A tryptophan set in a loop, with a lysine beside it and a tyrosine nearby, marks the surface that this minibinder was modelled against. The target is an Lcl C-terminal domain-containing protein from Nitrospinota, and the sequence shown may be only one domain of it. All structures and outcomes here come from computer prediction, and none was measured at the bench.

Target sequence: MSDQNRFVDNQDGTVTDIQTTLMWLREDGWQREAKWFTWDEAHELATHMNGIKFCSFQDWRLPLEDEIRTIYDPEVINHDKYEKEIHLDTVFPPGGQATVWLKGEGGSYGTLFDFKNGEIRPIYKSKTGRMSVRLVRGSLPRKADQ

Starting binder: QTLKERVIALTNDMERLAEAIEAAARGGGASEEELARRRRSIERRMAELQREHPESPRVLFAVRLYRELFQ

Predicted structure:
């Protein structure tokens, strides 16, 4: 059974995770924009959301691997756009894409995270396909402060 | 009705057509004539969106998807 209400739907298009202090967009790029995303296009969405100060914030970005894993739970059943099972927390509405870009470093290769199985893989940043993005803001708490 | 709704419907139809073409190649599903009719419908709808919203990222995506699936 679900623990305490860890994920809070803020009713403004964002979700707060009280365990990690991270804040997420509730909808992914497919749900928001009706298109697939290259790595560059995923960053352009973050730039756009910061430019409009979405929900009064300017620090929207792609997630790091350890951040995206906090909303992945193999015991949770959600569904992607194709109605396939994904392990994204159910605070997030079904119908997004299973695969999202992670924040990366320079070079021509980016990293994808797959909500179907929790796996990551490298891929050329310009690759097109059923990839999306789920923006995040904030920072994970430091271990010393826990 | 909305641009977002039209693009979602169009790109869904593109993906379903691509699957139907693959199925027909394996000996199942729709006739060549039916597949051609569905493709022409998609092409007409895509051209309409391009005329109406030539710079829309959603429409540019639909055009890119069409090229990947059928060209």
């Amino acid at each position: 059974m679900s623990d305490q209400n860890r994920f809070v739907d803020n009713q403004d298009g964002t979700v707060t995770d009280i365990q990690t202090t991270l804040m997420w967009l509730r909808e992914d790029g497919w749900q928001r924009e009706a298109k697939w995303f290259t790595w560059d296009e995923a960053h352009e969405l973050a730039t756009h959301m910061n430019g409009i100060k979405f929900c009064s914030f300017q620090d929207w970005r792609l997630p790091l691997e350890d951040e995206i894993r906090t909303i992945y739970d193999p015991e949770v059943i959600n569904h992607d756009k194709y109605e396939k099972e994904i392990h994204l927390d159910t605070v997030f509405p079904p119908g997004g894409q299973a695969t999202v870009w992670l924040k990366g470093e320079g070079g021509s290769y980016g990293t994808l995270f797959d909500f179907k199985n929790g796996e990551i893989r490298p891929i050329y940043k310009s690759k097109t396909g059923r990839m999306s993005v789920r923006l995040v803001r904030g920072s994970l708490p430091r271990k010393a402060d826990q | 009705q909305t641009l977002k709704e039209r693009v979602i419907a169009l790109t869904n139809d593109m993906e379903r057509l691509a699957e139907a073409i693959e199925a027909a190649a394996r000996g199942g599903g729709a006739s060549e004539e039916e597949l051609a009719r569905r493709r022409r419908s998609i092409e007409r709808r895509m051209a309409e969106l391009q005329r109406e919203h030539p710079e829309s990222p959603r429409v540019l995506f639909a055009v890119r998807l069409y090229r990947e699936l059928f060209q």

The starting binder faced the target with its first and third helices. From helix 1, Glu15 lay against the target's Trp36 and Tyr82, while Lys4, Ile8 and Asn12 reached the target's Trp30, Gln31, Ala34 and Lys81. From helix 3, Pro57, Phe61 and Leu65 covered the target's Lys35 and Trp36, and Arg58, Arg64 and Glu68 added polar contacts. Each variant was made from the baseline, meaning the best design up to that point, and was judged against it.

The first variant combined Ala9Ser in helix 1 with Arg58Ala in helix 3. Ala9 had no lasting contact with the target. Arg58 hydrogen-bonded to the backbone of target Arg32 and Glu33, and also lay against Glu33 in a salt bridge. The pair was expected to help, and both mutations entered the baseline. Ser9 remained out of contact, and Ala58 only grazed target Glu33, Ala34 and Lys35. Elsewhere on the binder, Val7 settled against target Ala34, Arg64 moved away from the like charge of target Lys35, and Glu68 lost a hydrogen bond to target Thr128. Removing a long side chain may have let the helices sit more comfortably, although neither mutation was tested alone.

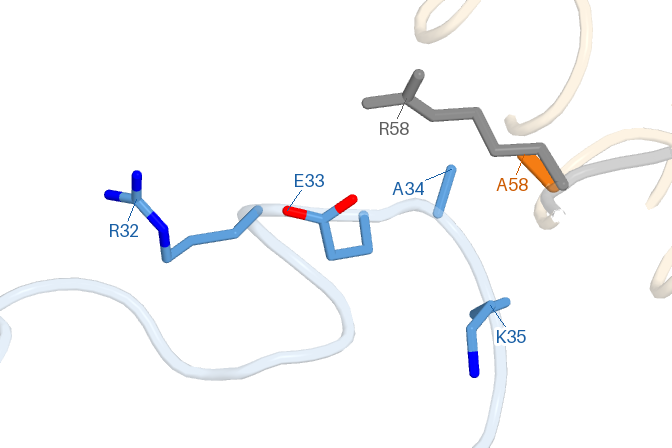
Arg58Ala beside target Arg32, Glu33, Ala34 and Lys35, with the old side chain in gray, the new one in orange and the target's residues in blue. Here and below, any dashes link polar atoms that lie close in one sampled model; the discussion ignores those that don't recur across predictions.

Ile8Lys changed a helix 1 residue that packed against target Trp30 and Ala34. This mutation was expected to help, and it was carried forward. Lys8 kept those contacts, added packing against target Gln31 and hydrogen-bonded to that residue's backbone. The binder's Lys4 also gained packing and a salt bridge with target Glu33. Lysine probably suited the position because its hydrocarbon stem could do the work of isoleucine while its amino group reached a backbone carbonyl.

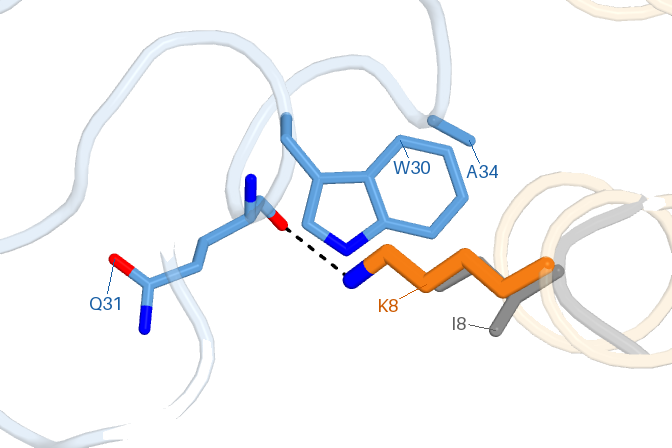
Ile8Lys with target Trp30, Gln31 and Ala34.

Farther along helix 1 came Glu15Met. In the baseline, Glu15 packed against target Trp36 and Tyr82, hydrogen-bonded to Tyr82 and formed salt bridges with target Lys81 and Arg130. The exchange was expected to hurt badly, and the variant could not be placed on the target with confidence. Methionine offers similar reach but no charge, which suggests that packing alone could not replace a carboxylate between these basic residues.

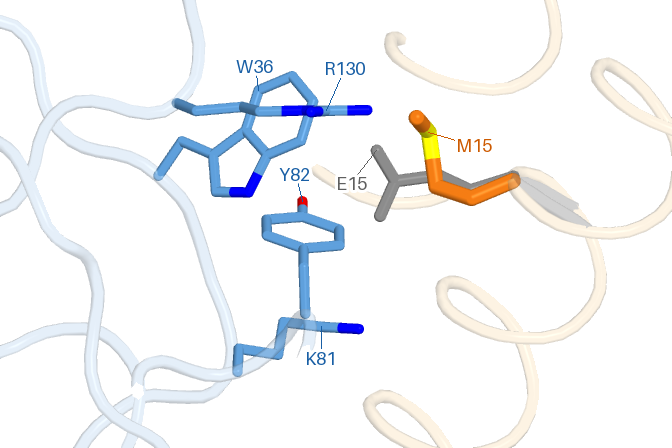
Glu15Met overlaid on the baseline pose, near target Trp36, Lys81, Tyr82 and Arg130.

Lys4Trp put a large aromatic ring near the start of helix 1. The lysine there hydrogen-bonded to the backbone of target Arg32, lay along target Glu33 and Ala34, and paired with the charge of Glu33. Tryptophan was expected to hurt severely. No reliable pose emerged, plausibly because a rigid, neutral ring could neither follow the lysine's path nor supply its salt bridge.

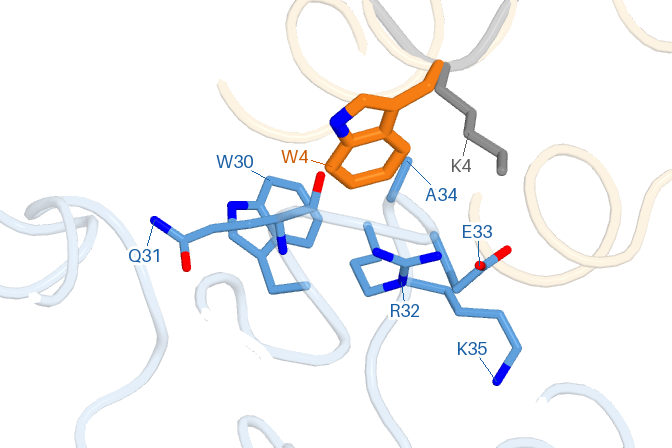
Lys4Trp overlaid on the baseline pose, beside the target stretch from Trp30 to Lys35.

In helix 3, Leu65Lys replaced a leucine that rested on target Trp36. The mutation was expected to hurt a great deal. Lys65 still lay against the tryptophan, but the binder shifted, so that Glu15 lost its salt bridge to target Arg130 and Ala58 lost the packing it had by now acquired against target Ala34. The branched, nonpolar end of leucine apparently seated the helix in a way that a flexible, charged chain could not.

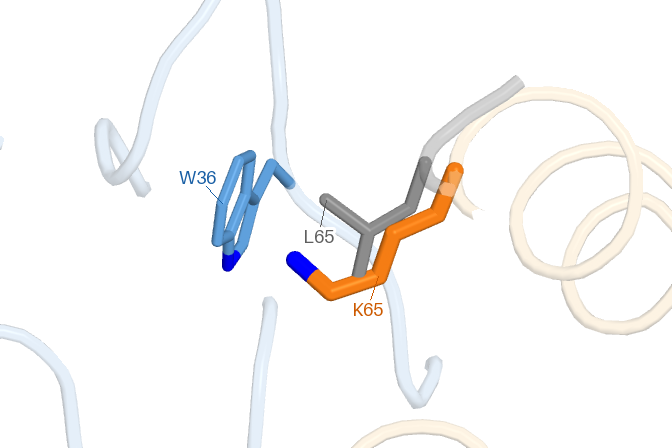
Leu65Lys next to target Trp36.

The next variant paired Lys8Arg with Glu68Ser. Lys8 packed against target Trp30, Gln31 and Ala34 and bonded to the Gln31 backbone, whereas Glu68, in helix 3, only brushed target Thr128. Together the mutations were expected to hurt greatly, and the model found no dependable placement. Arginine preserved the charge, but its broad guanidinium group may have fitted poorly where the lysine's amino group had been. The serine could also have been responsible.

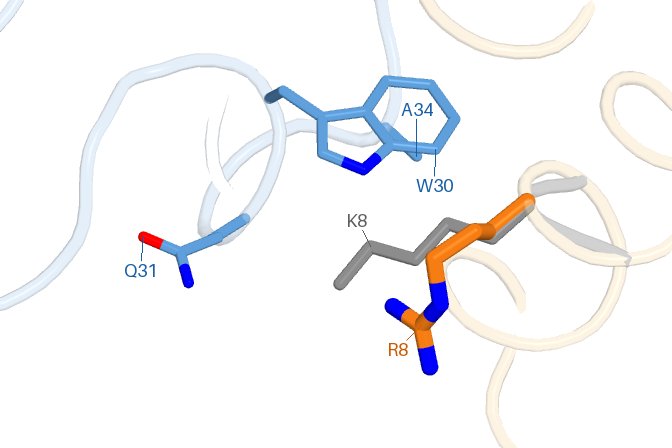
Lys8Arg overlaid on the baseline pose, with target Trp30, Gln31 and Ala34.

Thr11Ile and Asn12Glu altered neighbours in helix 1. Thr11 made only glancing contact with target Trp30, and Asn12 hydrogen-bonded to target Lys81. This combination was expected to hurt, and the baseline stood. Ile11 did pack against Trp30, but Glu12 merely skimmed Trp30 and Lys81, forming neither the old hydrogen bond nor a salt bridge. The lost bond may have outweighed the added packing. An opposite charge nearby was evidently no guarantee of an ion pair.

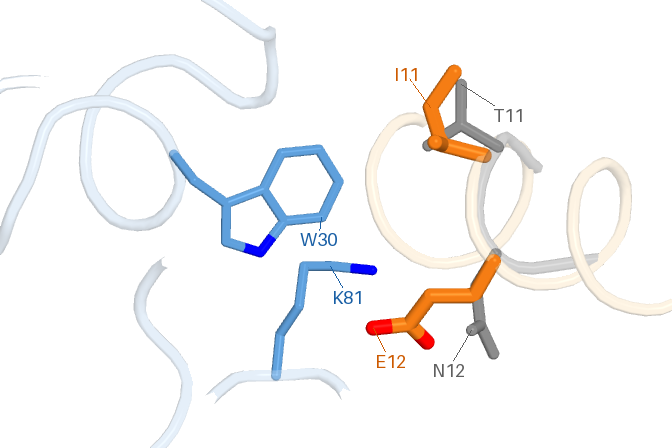
Thr11Ile and Asn12Glu with target Trp30 and Lys81.

Lys8Asp and Phe61Gln changed both contacting helices at once. Lys8 occupied the patch formed by target Trp30, Gln31 and Ala34, and Phe61 lay across target Lys35 and Trp36. The variant was expected to hurt heavily and had no trustworthy pose. Aspartate is short and cannot donate a hydrogen bond to a carbonyl, while glutamine lacks the flat nonpolar face of phenylalanine. Either loss might have been enough.

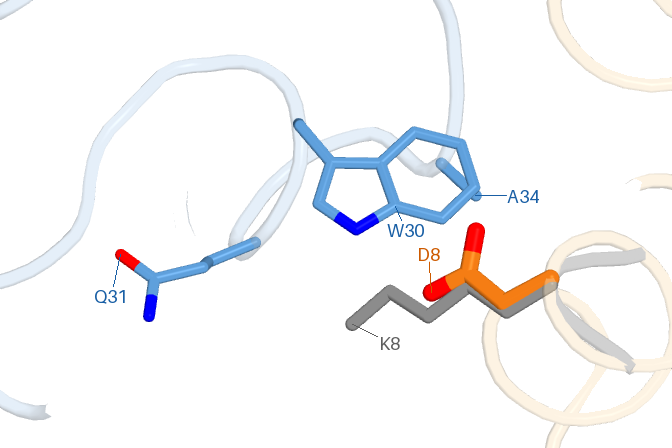
Lys8Asp overlaid on the baseline pose, against target Trp30, Gln31 and Ala34.

Phe61Trp, made alone, enlarged the aromatic ring that covered target Lys35 and Trp36. Even this conservative exchange was expected to hurt sharply, leaving the binder's position uncertain. Aromatic character was therefore not sufficient. The likeliest reading was that the space fitted a phenyl ring closely and could not take the wider indole.

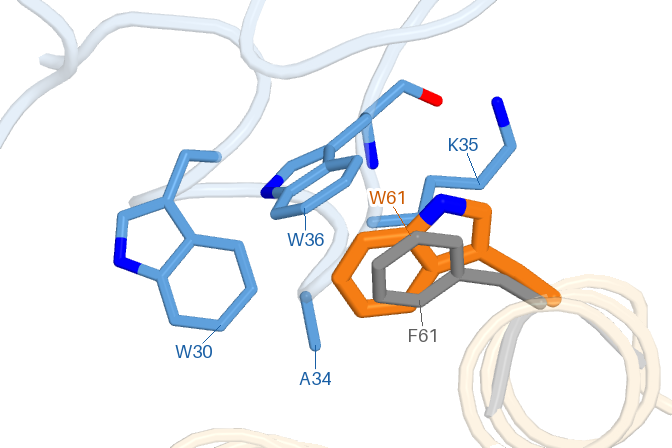
Phe61Trp overlaid on the baseline pose, among target Trp30, Ala34, Lys35 and Trp36.

Another variant joined Ala47Glu, in helix 2, to Glu68Ser. Ala47 had no steady partner on the target, and Glu68 had only its faint contact with target Thr128. The two were expected to hurt by a wide margin. Glu47 stayed clear of the target, but the pose shifted, Ser68 now grazed target Arg121, and the binder's Ala58 left target Ala34. The contacts did not explain so large an effect. Glu68Ser had appeared in an earlier poor variant too, but was never examined by itself.

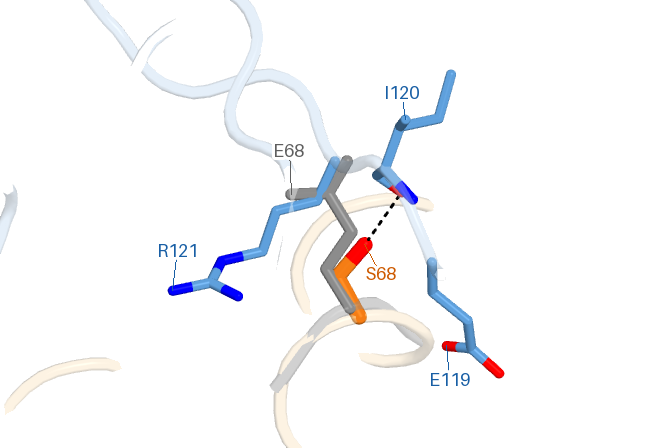
Glu68Ser near target Glu119, Ile120 and Arg121, with the baseline binder superimposed on the variant's pose.

Glu15Arg reversed the charge that faced target Lys81 and Arg130 beside Trp36 and Tyr82, and the accompanying Ala58Gly removed the methyl group resting on target Ala34. These mutations were expected to hurt profoundly. The binder adopted a different pose, in which Arg15 hydrogen-bonded to target Asn10 and Thr16 and packed against Asn10 and Met23, while Gly58 had no persistent contact. Repulsion from the basic patch would agree with the methionine result, since both variants lacked the carboxylate, but glycine may also have loosened helix 3.

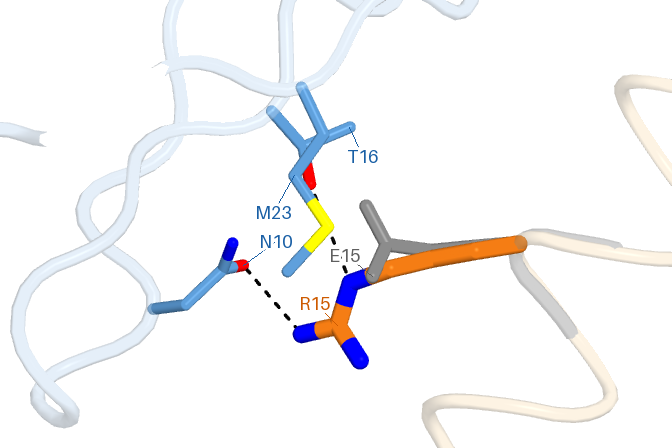
Glu15Arg with target Asn10, Thr16 and Met23, and the baseline binder superimposed on the variant's pose.

Lys4Arg and Pro57Arg introduced two arginines. Lys4 engaged target Arg32, Glu33 and Ala34, and Pro57, at the start of helix 3, packed against target Lys35. The pair was expected to hurt. Arg4 kept only the packing on Ala34, giving up both the backbone hydrogen bond and the salt bridge. Arg57 still touched Lys35, but the binder's Ala58 lost contact with Ala34. Position 4 seemed to need the geometry of lysine as well as its charge, though the two mutations could not be separated.

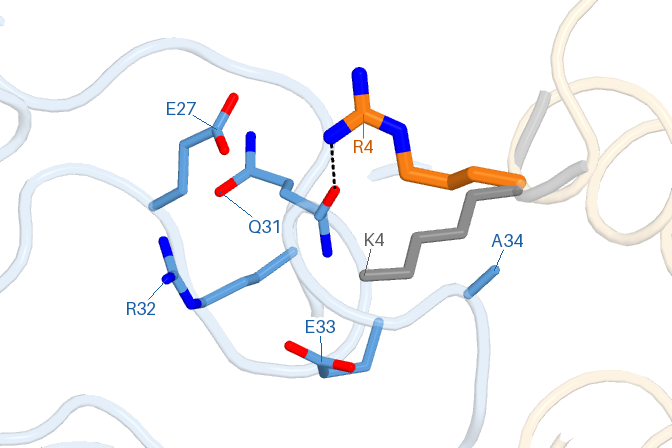
Lys4Arg with target Glu27, Gln31, Arg32, Glu33 and Ala34.

Leu60Lys changed a helix 3 residue with no regular target contact. It was expected to make essentially no difference, and it was not adopted. Lys60 likewise stayed off the target, which probably explained why a new charge was tolerated directly beside the binder's Phe61.

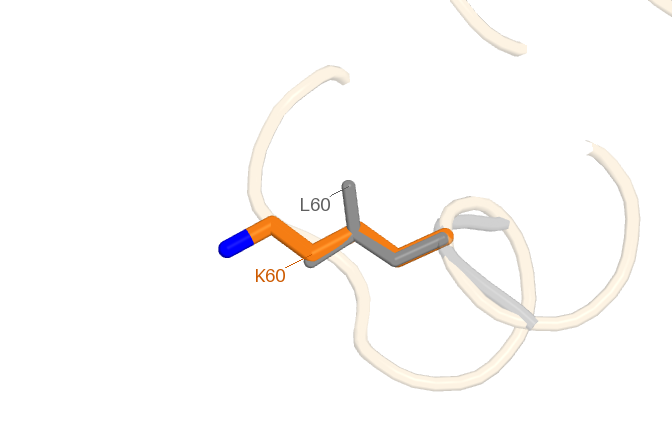
Leu60Lys, with no target residue close enough to be drawn.

Asn12Trp and Leu65Phe placed aromatic rings where Asn12 had hydrogen-bonded to target Lys81 and Leu65 had packed against target Trp36. The variant was expected to hurt considerably, and no convincing complex was obtained. Both replacements added bulk, and the first also removed the amide that met Lys81. Crowding was a reasonable explanation, but it could not be assigned to either position.

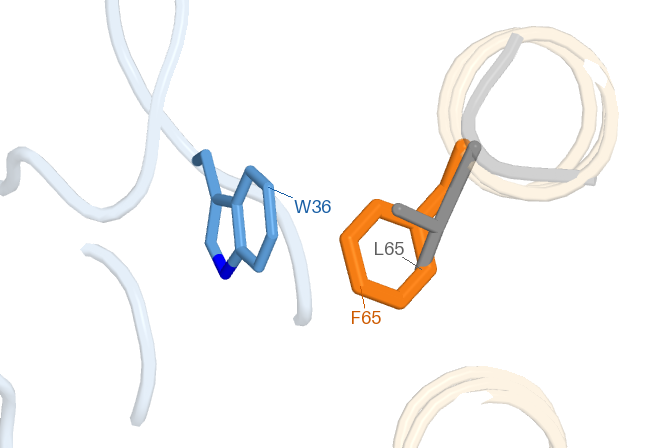
Leu65Phe overlaid on the baseline pose, next to target Trp36.

Pro57Leu exchanged the ring that lay against target Lys35 for a larger, more flexible nonpolar side chain. It was expected to hurt badly, with no well-defined pose. Proline restricts the backbone and often favors the first turn of a helix, so the mutation may have disturbed the start of helix 3 as well as the local fit.

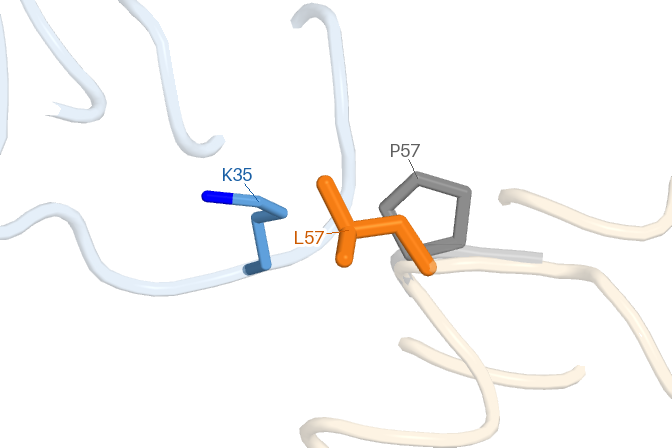
Pro57Leu overlaid on the baseline pose, beside target Lys35.

Pro57Ala put a small side chain at the same contact with target Lys35. A large effect was predicted here too, with alanine expected to hurt. Ala57 still packed against Lys35, yet the binder shifted. Because smaller and larger replacements had all fared worse, the shape and rigidity of proline seemed more important than size. The contacts did not reveal why the arginine-containing variant had suffered less.

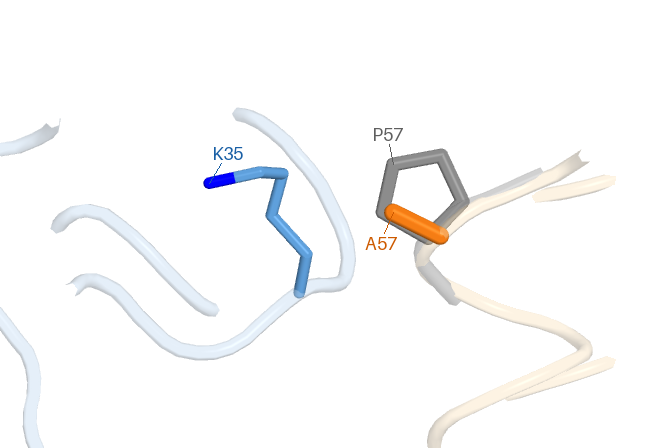
Pro57Ala beside target Lys35, with the baseline binder superimposed on the variant's pose.

Leu65Pro placed a proline within helix 3, where leucine met target Trp36. This was expected to hurt severely. Pro65 still touched Trp36, and the binder's Thr11 gained packing on target Trp30 and Trp36. However, Pro57 lost target Lys35, Ala58 lost target Ala34, and Phe61 lost Trp36, while the binder's Arg64 again approached the like charge of Lys35. Proline cannot donate a backbone hydrogen bond and probably distorted the helix. As with lysine at this position, touching the tryptophan was not enough to preserve the surrounding interface.

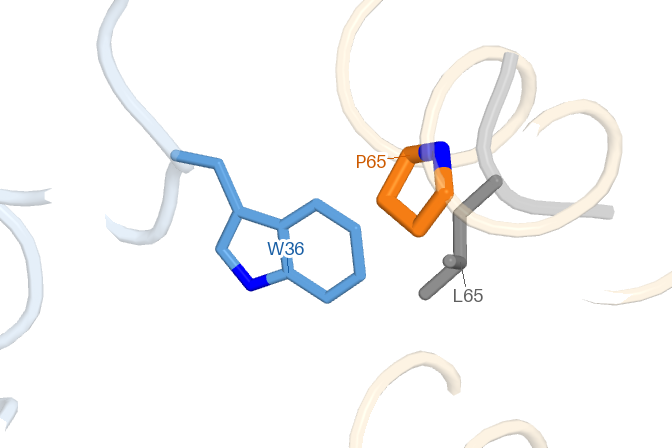
Leu65Pro with target Trp36.

Lys4Tyr was combined with Leu65Val, altering the lysine that engaged target Arg32, Glu33 and Ala34 and the leucine on target Trp36. The mutations were expected to hurt greatly, and the binder's placement was unresolved. Tyrosine, like tryptophan, could not form the salt bridge to Glu33, and valine is shorter than leucine and less suited to a helix. Either could have contributed.

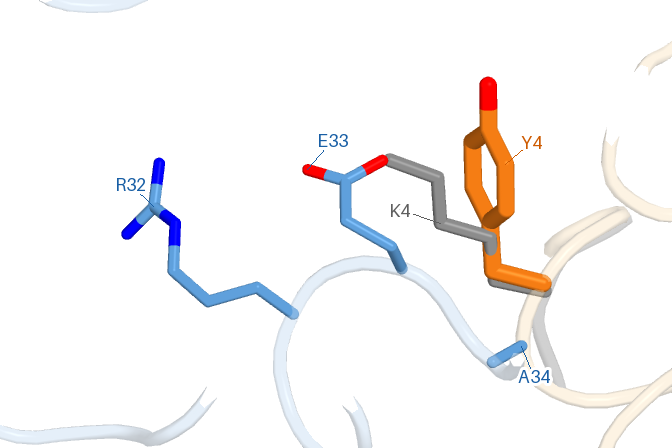
Lys4Tyr overlaid on the baseline pose, near target Arg32, Glu33 and Ala34.

The best design overall was the baseline carrying Ile8Lys, Ala9Ser and Arg58Ala. It was predicted to be far better than the starting binder, and its interface was modelled with confidence.

Final binder: QTLKERVKSLTNDMERLAEAIEAAARGGGASEEELARRRRSIERRMAELQREHPESPAVLFAVRLYRELFQ

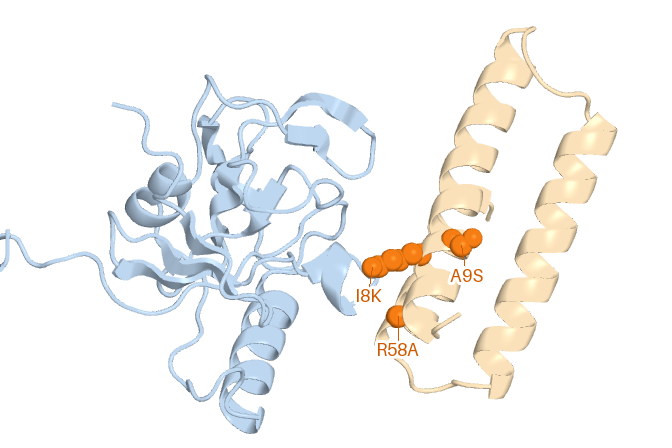
The whole final complex, with the target in pale blue, the binder in pale orange and the side chains that differ from the start as orange spheres.

Against this target, the predictions favored a binder with precisely placed polar groups on helix 1. Lysine suited positions 4 and 8, packing along the target's Trp30 to Ala34 stretch and bonding to its backbone, with Lys4 also pairing with target Glu33. Val7 added packing on target Ala34, and Asn12 met target Lys81. Position 15 called for glutamate, which lay against target Trp36 and Tyr82 while engaging target Lys81 and Arg130.

On helix 3, the predictions favored closely fitting nonpolar residues: Pro57 on target Lys35, a small Ala58 on target Ala34, Phe61 across target Lys35 and Trp36, and Leu65 on Trp36. They argued against removing the negative charge at 15, enlarging the rings or side chains at 4 and 61, replacing Pro57, and putting a charge or a proline at 65. Variants with arginine in place of either interface lysine also fared worse, though always alongside a second mutation. Position 60, off the interface, accepted a lysine, whereas along the contact surface the predictions favored keeping each side chain's shape as well as its chemistry.